# Side-chain swaps in a nanobody against a DUF6036 protein

The surface that this nanobody covered on its target, a DUF6036 domain-containing protein from Bacillota, was mostly helical, with exposed hydrophobic side chains bordered by acidic and basic ones. Nothing was measured experimentally: all structures and binding effects were computational predictions.

Target sequence: MLEYESTIISPKYKERAIKLNKFRYLNVYLLSPEDIIVSKIIRLEQKDIEDIDELIEIADKELINQIIDEVLLRDDLYESKKNQFIKRLPQFKERYYV

Starting nanobody: QVQLQESGGGLVQAGGSLRLSCAASGNIGIIILMGWYRQAPGKERELVASITERGRTKYADSVKGRFTISRDNAKNTVYLQMNSLKPEDTAVYYCAAYILFLDPSRGSVSGTNLYWGQGTQVTVSS

Co-folded model of the target and the binder:
């Protein structure tokens, strides 16, 4: 289960996600490929790069840019978390031509 | 060194308009996000509006429909058009920017920081 406040994702992730209705008493969502990719930007270690390399082939790059902006516009992130996310953007954008 | 300078504040009657400007100068780097915050006496500083490099915006609920943020990337300047002003809008307005710095010799990030302007007073009289 993701904690939205502690996870660096777009506040609009549910608009793109598939809700799984099999689970009573739990709300389970499958994130879009683009939301998953953006969630990995703040860490961007080798495992994250491997995951993004697979997902980027089916992802809409303009939507990735939109989701990055949605994260940047959050006003509930600690300054240190927002700075860390921003620091990763040049490497991410260079590698994936986003 | 980065400097953010606000202008355009002042005294206005309720229902009136003001346009705030914030110009960034110095060794600016890449401005990722700019915004306006405000602080009324005895209250916490709050986000009013913010705008990304690509032009996407966010507004506080209390100002939606009345305030418009815009950005001129060529001038490194952000604007806040404030229409239909209310006494509740009275506050010191601060410009803020998240700025990224690159090390061109290494092709890597040399730093990032949040910068604040000095503030400009907006007073709305009834």

Residues are numbered sequentially along each chain, not by an antibody scheme. In the starting model, the binder's CDR2 faced an acidic stretch, where R54, R56 and K58 formed salt bridges with target E62, D69 and D75, respectively. Binder I32, in CDR1, rested on target L72 and I86, and framework L47 lay against target D75. CDR3 covered the target from E79 to P90.

Each mutant carried one swap in the binder and was compared with the best design so far.

## 1. L33->Y

For this binder, L33->Y was predicted to hinder binding severely. The CDR1 leucine had only grazed target L72, L73 and K82, yet with tyrosine the nanobody could not be placed reliably. The larger ring may have needed more room than the site offered.

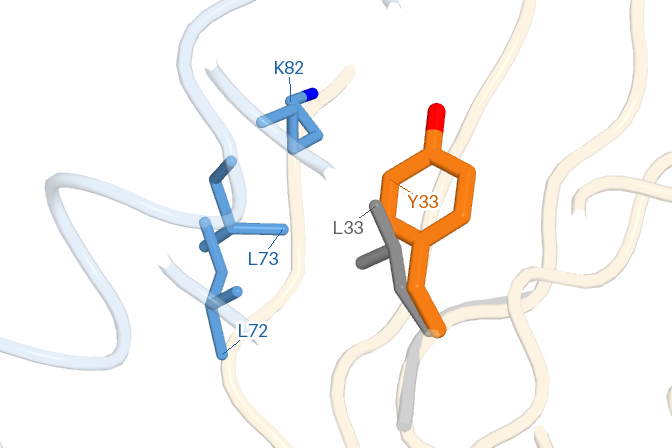
L33->Y laid onto the earlier pose, with the old side chain gray, the new one orange, and target L72, L73 and K82 blue. These views use one predicted model apiece and draw its polar contacts as dashes; the description keeps to bonds found in a majority of the models.

## 2. L100->T

Predicted affinity fell sharply with L100->T. This CDR3 leucine had rested against target I86 and P90, and the mutant had no convincing binding orientation. Threonine is shorter and partly polar, so it probably covered that hydrophobic pair poorly.

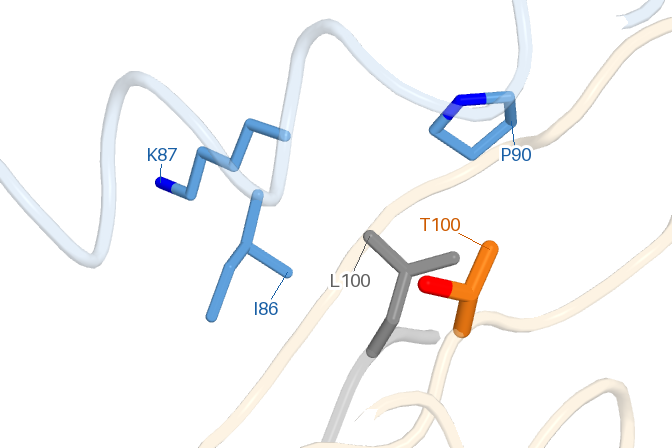
L100->T with target I86, K87 and P90.

## 3. S50->R

The S50->R mutant, modelled with the target, appeared to be a weaker binder. The CDR2 serine had just brushed target L73. With arginine the nanobody bound differently, the new side chain forming a salt bridge to target E34 and a hydrogen bond to the backbone of target I58. The move suggested that a long, charged residue did not fit the original interface.

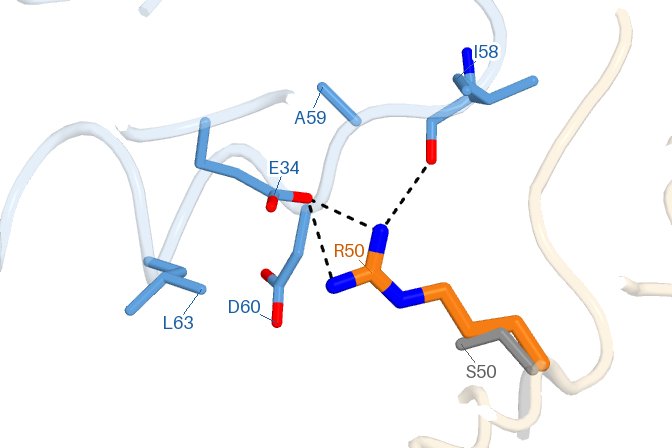
S50->R with the old binder laid onto the new pose, near target E34, I58 and D60.

## 4. Y98->N

Y98->N was predicted to impair binding greatly. The CDR3 tyrosine had lain across target K82, N83 and I86, whereas asparagine gave no dependable complex. That left it unclear whether the trouble was losing the ring or introducing the amide.

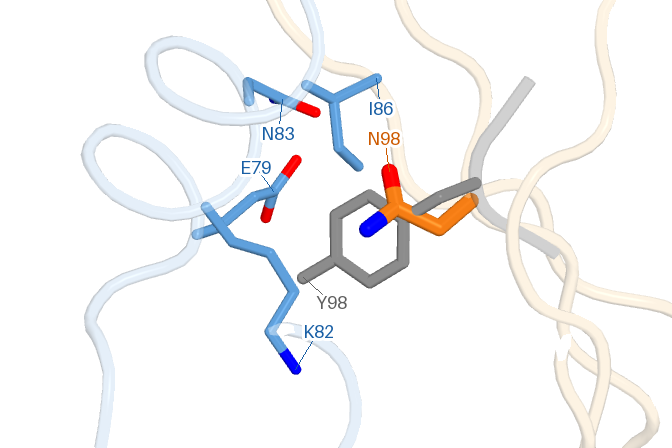
Y98->N laid onto the earlier pose, with target E79, K82, N83 and I86.

## 5. N113->H

With N113->H, computed affinity dropped steeply. The CDR3 asparagine had made only glancing contact with target E79 and N83, but the histidine mutant could not be positioned with confidence. Such light contacts did not explain so large a loss.

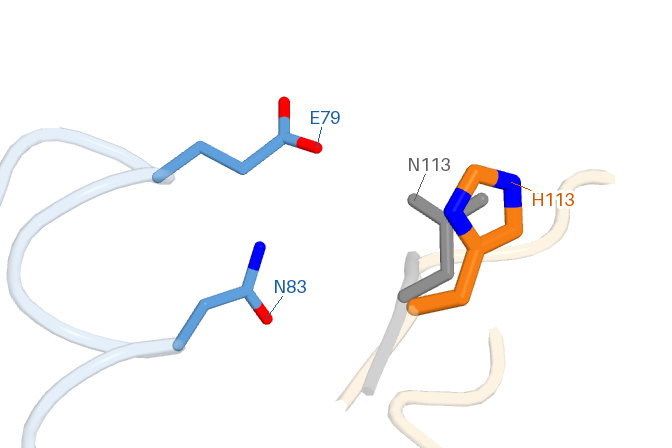
N113->H laid onto the earlier pose, beside target E79 and N83.

## 6. R56->K

In the modelled complex, R56->K seemed to make little difference to binding. The CDR2 arginine had leaned on target Q66 and D69 and formed a salt bridge with the latter; lysine merely lay against D69. Meanwhile binder R54 gained a salt bridge to target D69 and a hydrogen bond to the backbone of target N65, perhaps compensating. The swap was not kept.

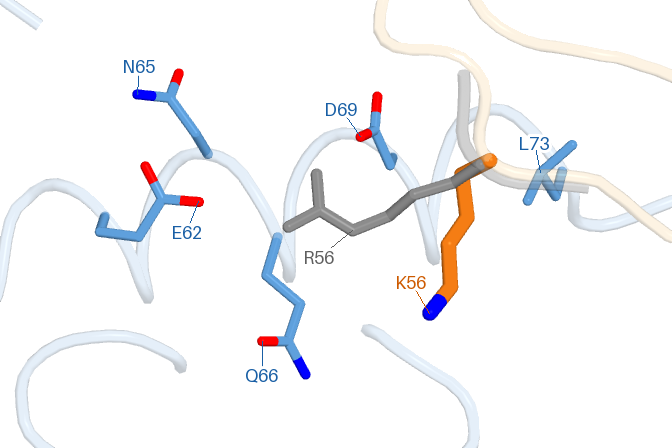
R56->K with target N65, Q66 and D69.

## 7. L33->Q

L33->Q was expected to hinder binding badly. The leucine's faint contacts with target L72, L73 and K82 gave way to a complex too uncertain to interpret. Since tyrosine and glutamine both add polarity and reach, the position may have needed a compact hydrophobic residue, possibly to support the neighbouring loops.

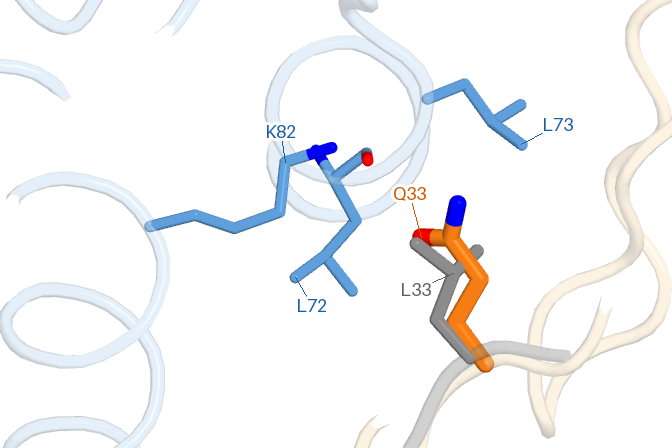
L33->Q laid onto the earlier pose, with target L72, L73 and K82.

## 8. V109->I

Predicted affinity went down with V109->I. Valine in CDR3 had touched both K87 and P90 of the target, while isoleucine retained only P90. The two residues are chemically alike, so the likely problem was shape, with the extra carbon disturbing a close fit.

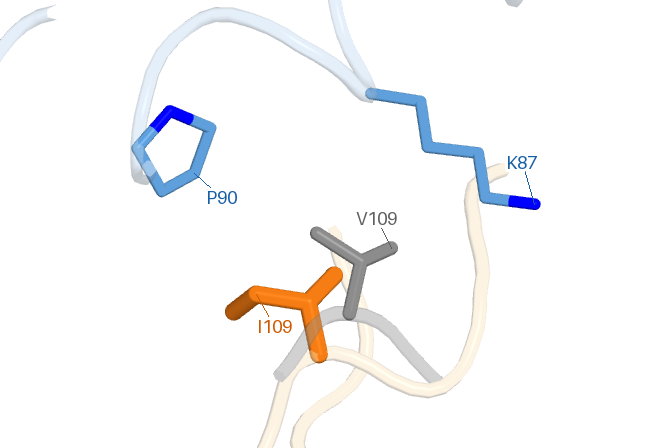
V109->I beside target K87 and P90.

## 9. T52->V

Modelled with the target, T52->V looked like a much weaker binder. The CDR2 threonine had hydrogen-bonded to target D69 while nestling against D69 and L73, and valine yielded no trustworthy placement. Valine has nearly the same shape but a methyl in place of the hydroxyl, which pointed to the hydrogen bond as the important loss. The starting nanobody remained the best design so far.

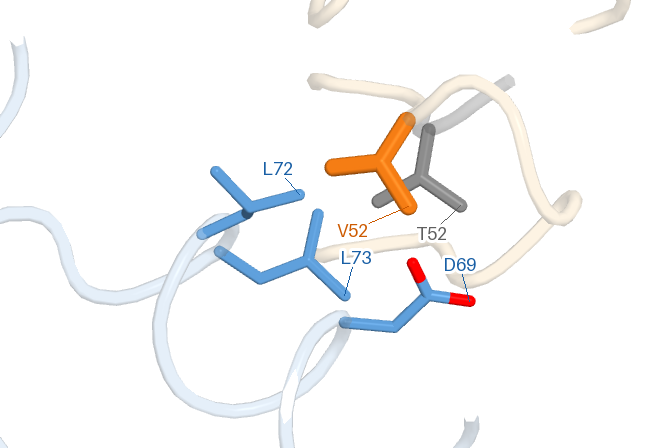
T52->V laid onto the earlier pose, with target D69, L72 and L73.

## 10. R56->S

For this binder, R56->S was predicted to help binding. Serine gave up arginine's contact with target Q66 and its salt bridge to target D69, but stayed against D69 and hydrogen-bonded to it. Binder R54 also gained a salt bridge to that aspartate. The same bridge had appeared with lysine at 56 without a net benefit, so the shorter side chain probably mattered, perhaps by relieving crowding beside R54. This mutant became the best design so far.

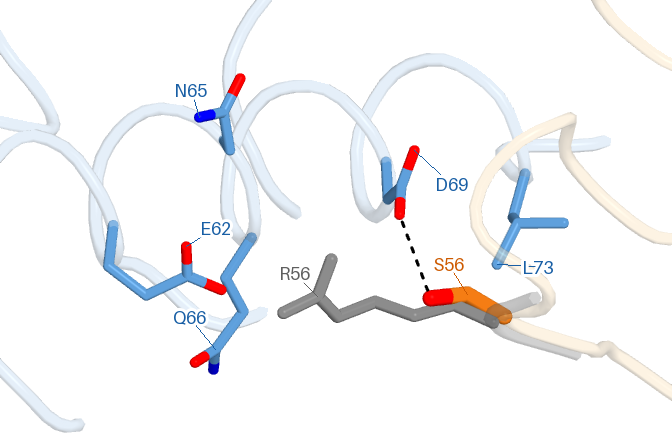
R56->S with target N65, Q66 and D69.

## 11. L100->W

Computed affinity declined with L100->W. Where leucine had covered target I86 and P90, tryptophan lay against target L89 and P90 and hydrogen-bonded to the I86 backbone. The new bond apparently did not repay the lost hydrophobic fit against I86. Together with the threonine result, this suggested a preference for a medium-sized aliphatic side chain.

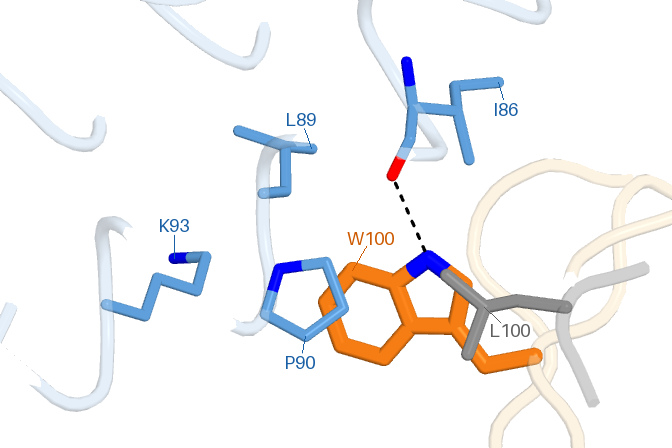
L100->W with target I86, L89, P90 and K93.

## 12. L114->I

The L114->I mutant appeared far weaker in the modelled complex. Both side chains at this CDR3 position touched target E79, but binder T112 lost its contact with target K87. Isoleucine branches closer to the backbone and may have shifted the loop, although the visible change was small for such a large effect.

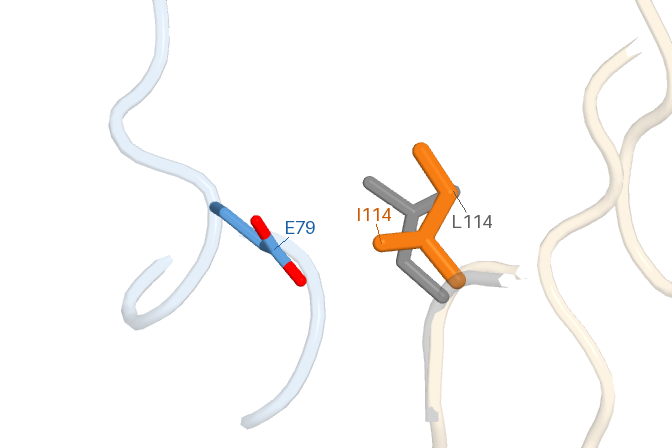
L114->I beside target E79.

## 13. Y98->S

Y98->S was predicted to be roughly neutral for binding. Tyrosine's contacts with target K82, N83 and I86 shrank to a light touch on I86, so the ring seemed dispensable in this design. The earlier loss may therefore have reflected something particular to asparagine, or the presence of binder R56 at the time; the contacts did not settle it. Tyrosine was retained.

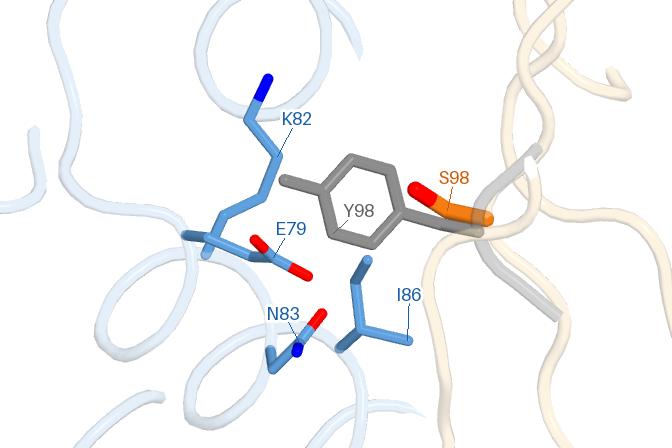
Y98->S with target E79, K82, N83 and I86.

## 14. R54->S

Predicted affinity plunged with R54->S. The CDR2 arginine had formed salt bridges with both E62 and D69 of the target and lain along N65 and D69. The mutant adopted a different pose, with serine against target K19 and hydrogen-bonded to its backbone. A long, positive side chain spanning two carboxylates had probably helped anchor the nanobody at its site.

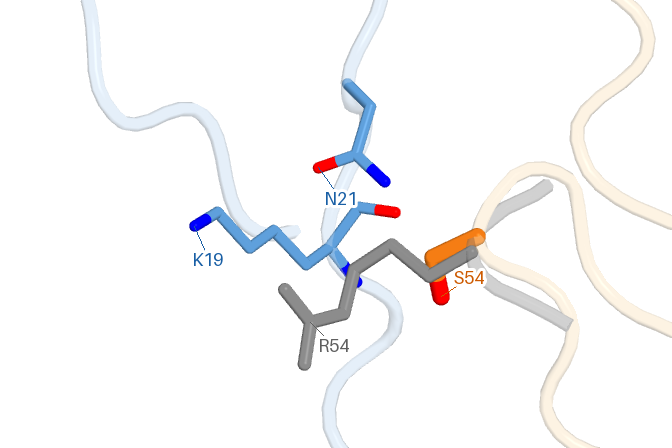
R54->S with the old binder laid onto the new pose, near target K19 and N21.

## 15. T112->V

Modelled in complex, T112->V seemed a stronger binder. The CDR3 threonine had contacted only target K87, whereas valine reached N83, I86 and K87. Trading a hydroxyl for a methyl plausibly suited the nonpolar surface of I86 and the lysine's hydrocarbon stem. Unlike binder T52, this threonine had no hydrogen bond with the target to lose. The swap was carried forward alongside R56->S.

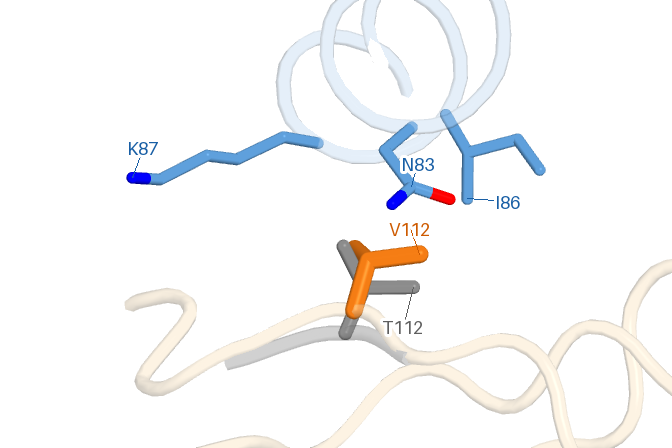
T112->V with target N83, I86 and K87.

## 16. S110->I

S110->I was expected to help binding. Neither residue at this CDR3 position made persistent contact with the target, but binder L102 regained the contact with target P90 seen in the starting model. The benefit was presumably indirect, with isoleucine favoring a loop shape that brought L102 into place. This swap joined the best design so far.

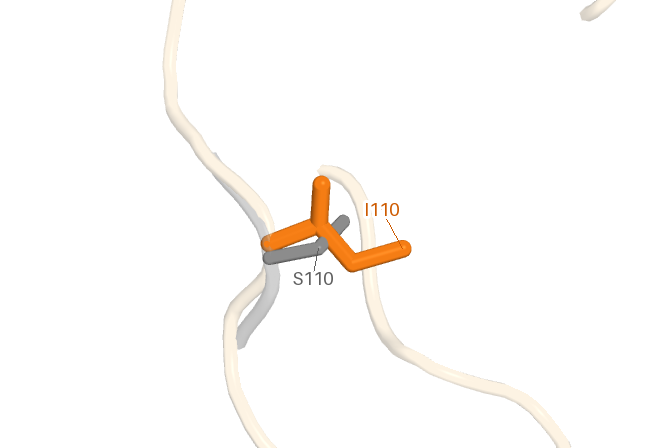
S110->I, with no target residue close enough to be drawn.

## 17. S56->A

Computed affinity stayed about level with S56->A. Alanine lost serine's hydrogen bond to target D69 but remained against that residue. This suggested that the advantage over arginine and lysine came from being small and uncharged more than from the hydroxyl. Serine was kept.

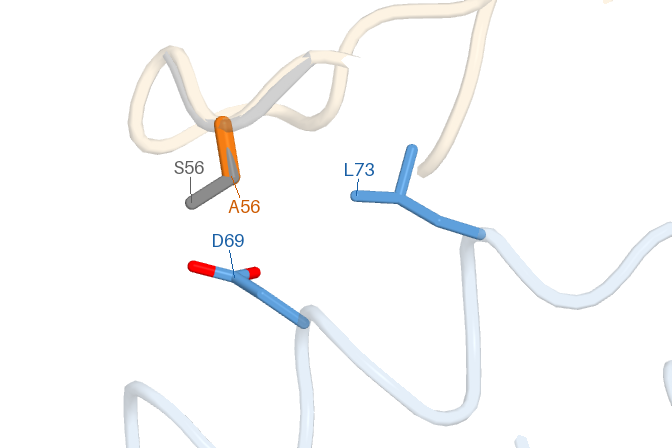
S56->A with target D69 and L73.

## The final design and what the target wanted

The best design overall combined R56->S, T112->V and S110->I. It was predicted to bind far better than the starting nanobody, and its interface was modelled with confidence.

Final nanobody: QVQLQESGGGLVQAGGSLRLSCAASGNIGIIILMGWYRQAPGKERELVASITERGSTKYADSVKGRFTISRDNAKNTVYLQMNSLKPEDTAVYYCAAYILFLDPSRGSVIGVNLYWGQGTQVTVSS

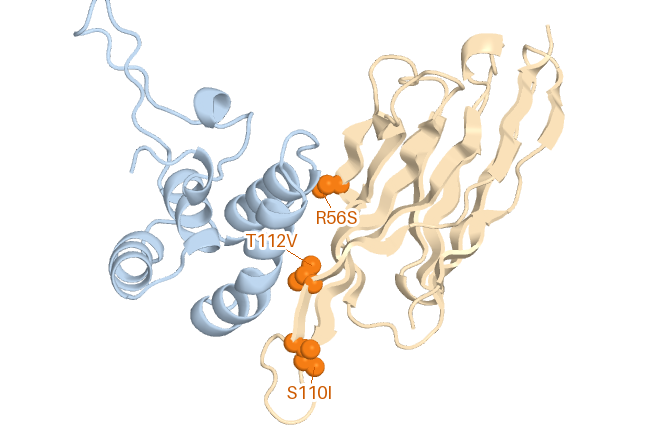
The final complex, with the target pale blue, the binder pale orange and the side chains changed from the start as orange spheres.

On the target's acidic stretch, the predictions favored well-placed polar partners from CDR2: arginine at 54 spanning target E62 and D69, a threonine hydroxyl at 52 directed at D69, and a small residue, serine or alanine, at 56. Binder K58 kept its salt bridge to target D75, though it was never varied.

Around target I86, K87 and P90, the predictions favored closely fitting aliphatic side chains from CDR3: leucine at 100 and valine at 109 and 112. Binder I32 and L102 added untested hydrophobic contacts, and isoleucine at 110 seemed to help indirectly. Position 98 accepted serine in place of tyrosine, but asparagine fared badly.

The predictions argued against removing the binder's hydroxyl at 52 or arginine at 54, putting arginine at 50, or enlarging 100 or 109. They also favored leaving binder L33, N113 and L114 alone, since swaps there were costly even though these residues had little contact with the target.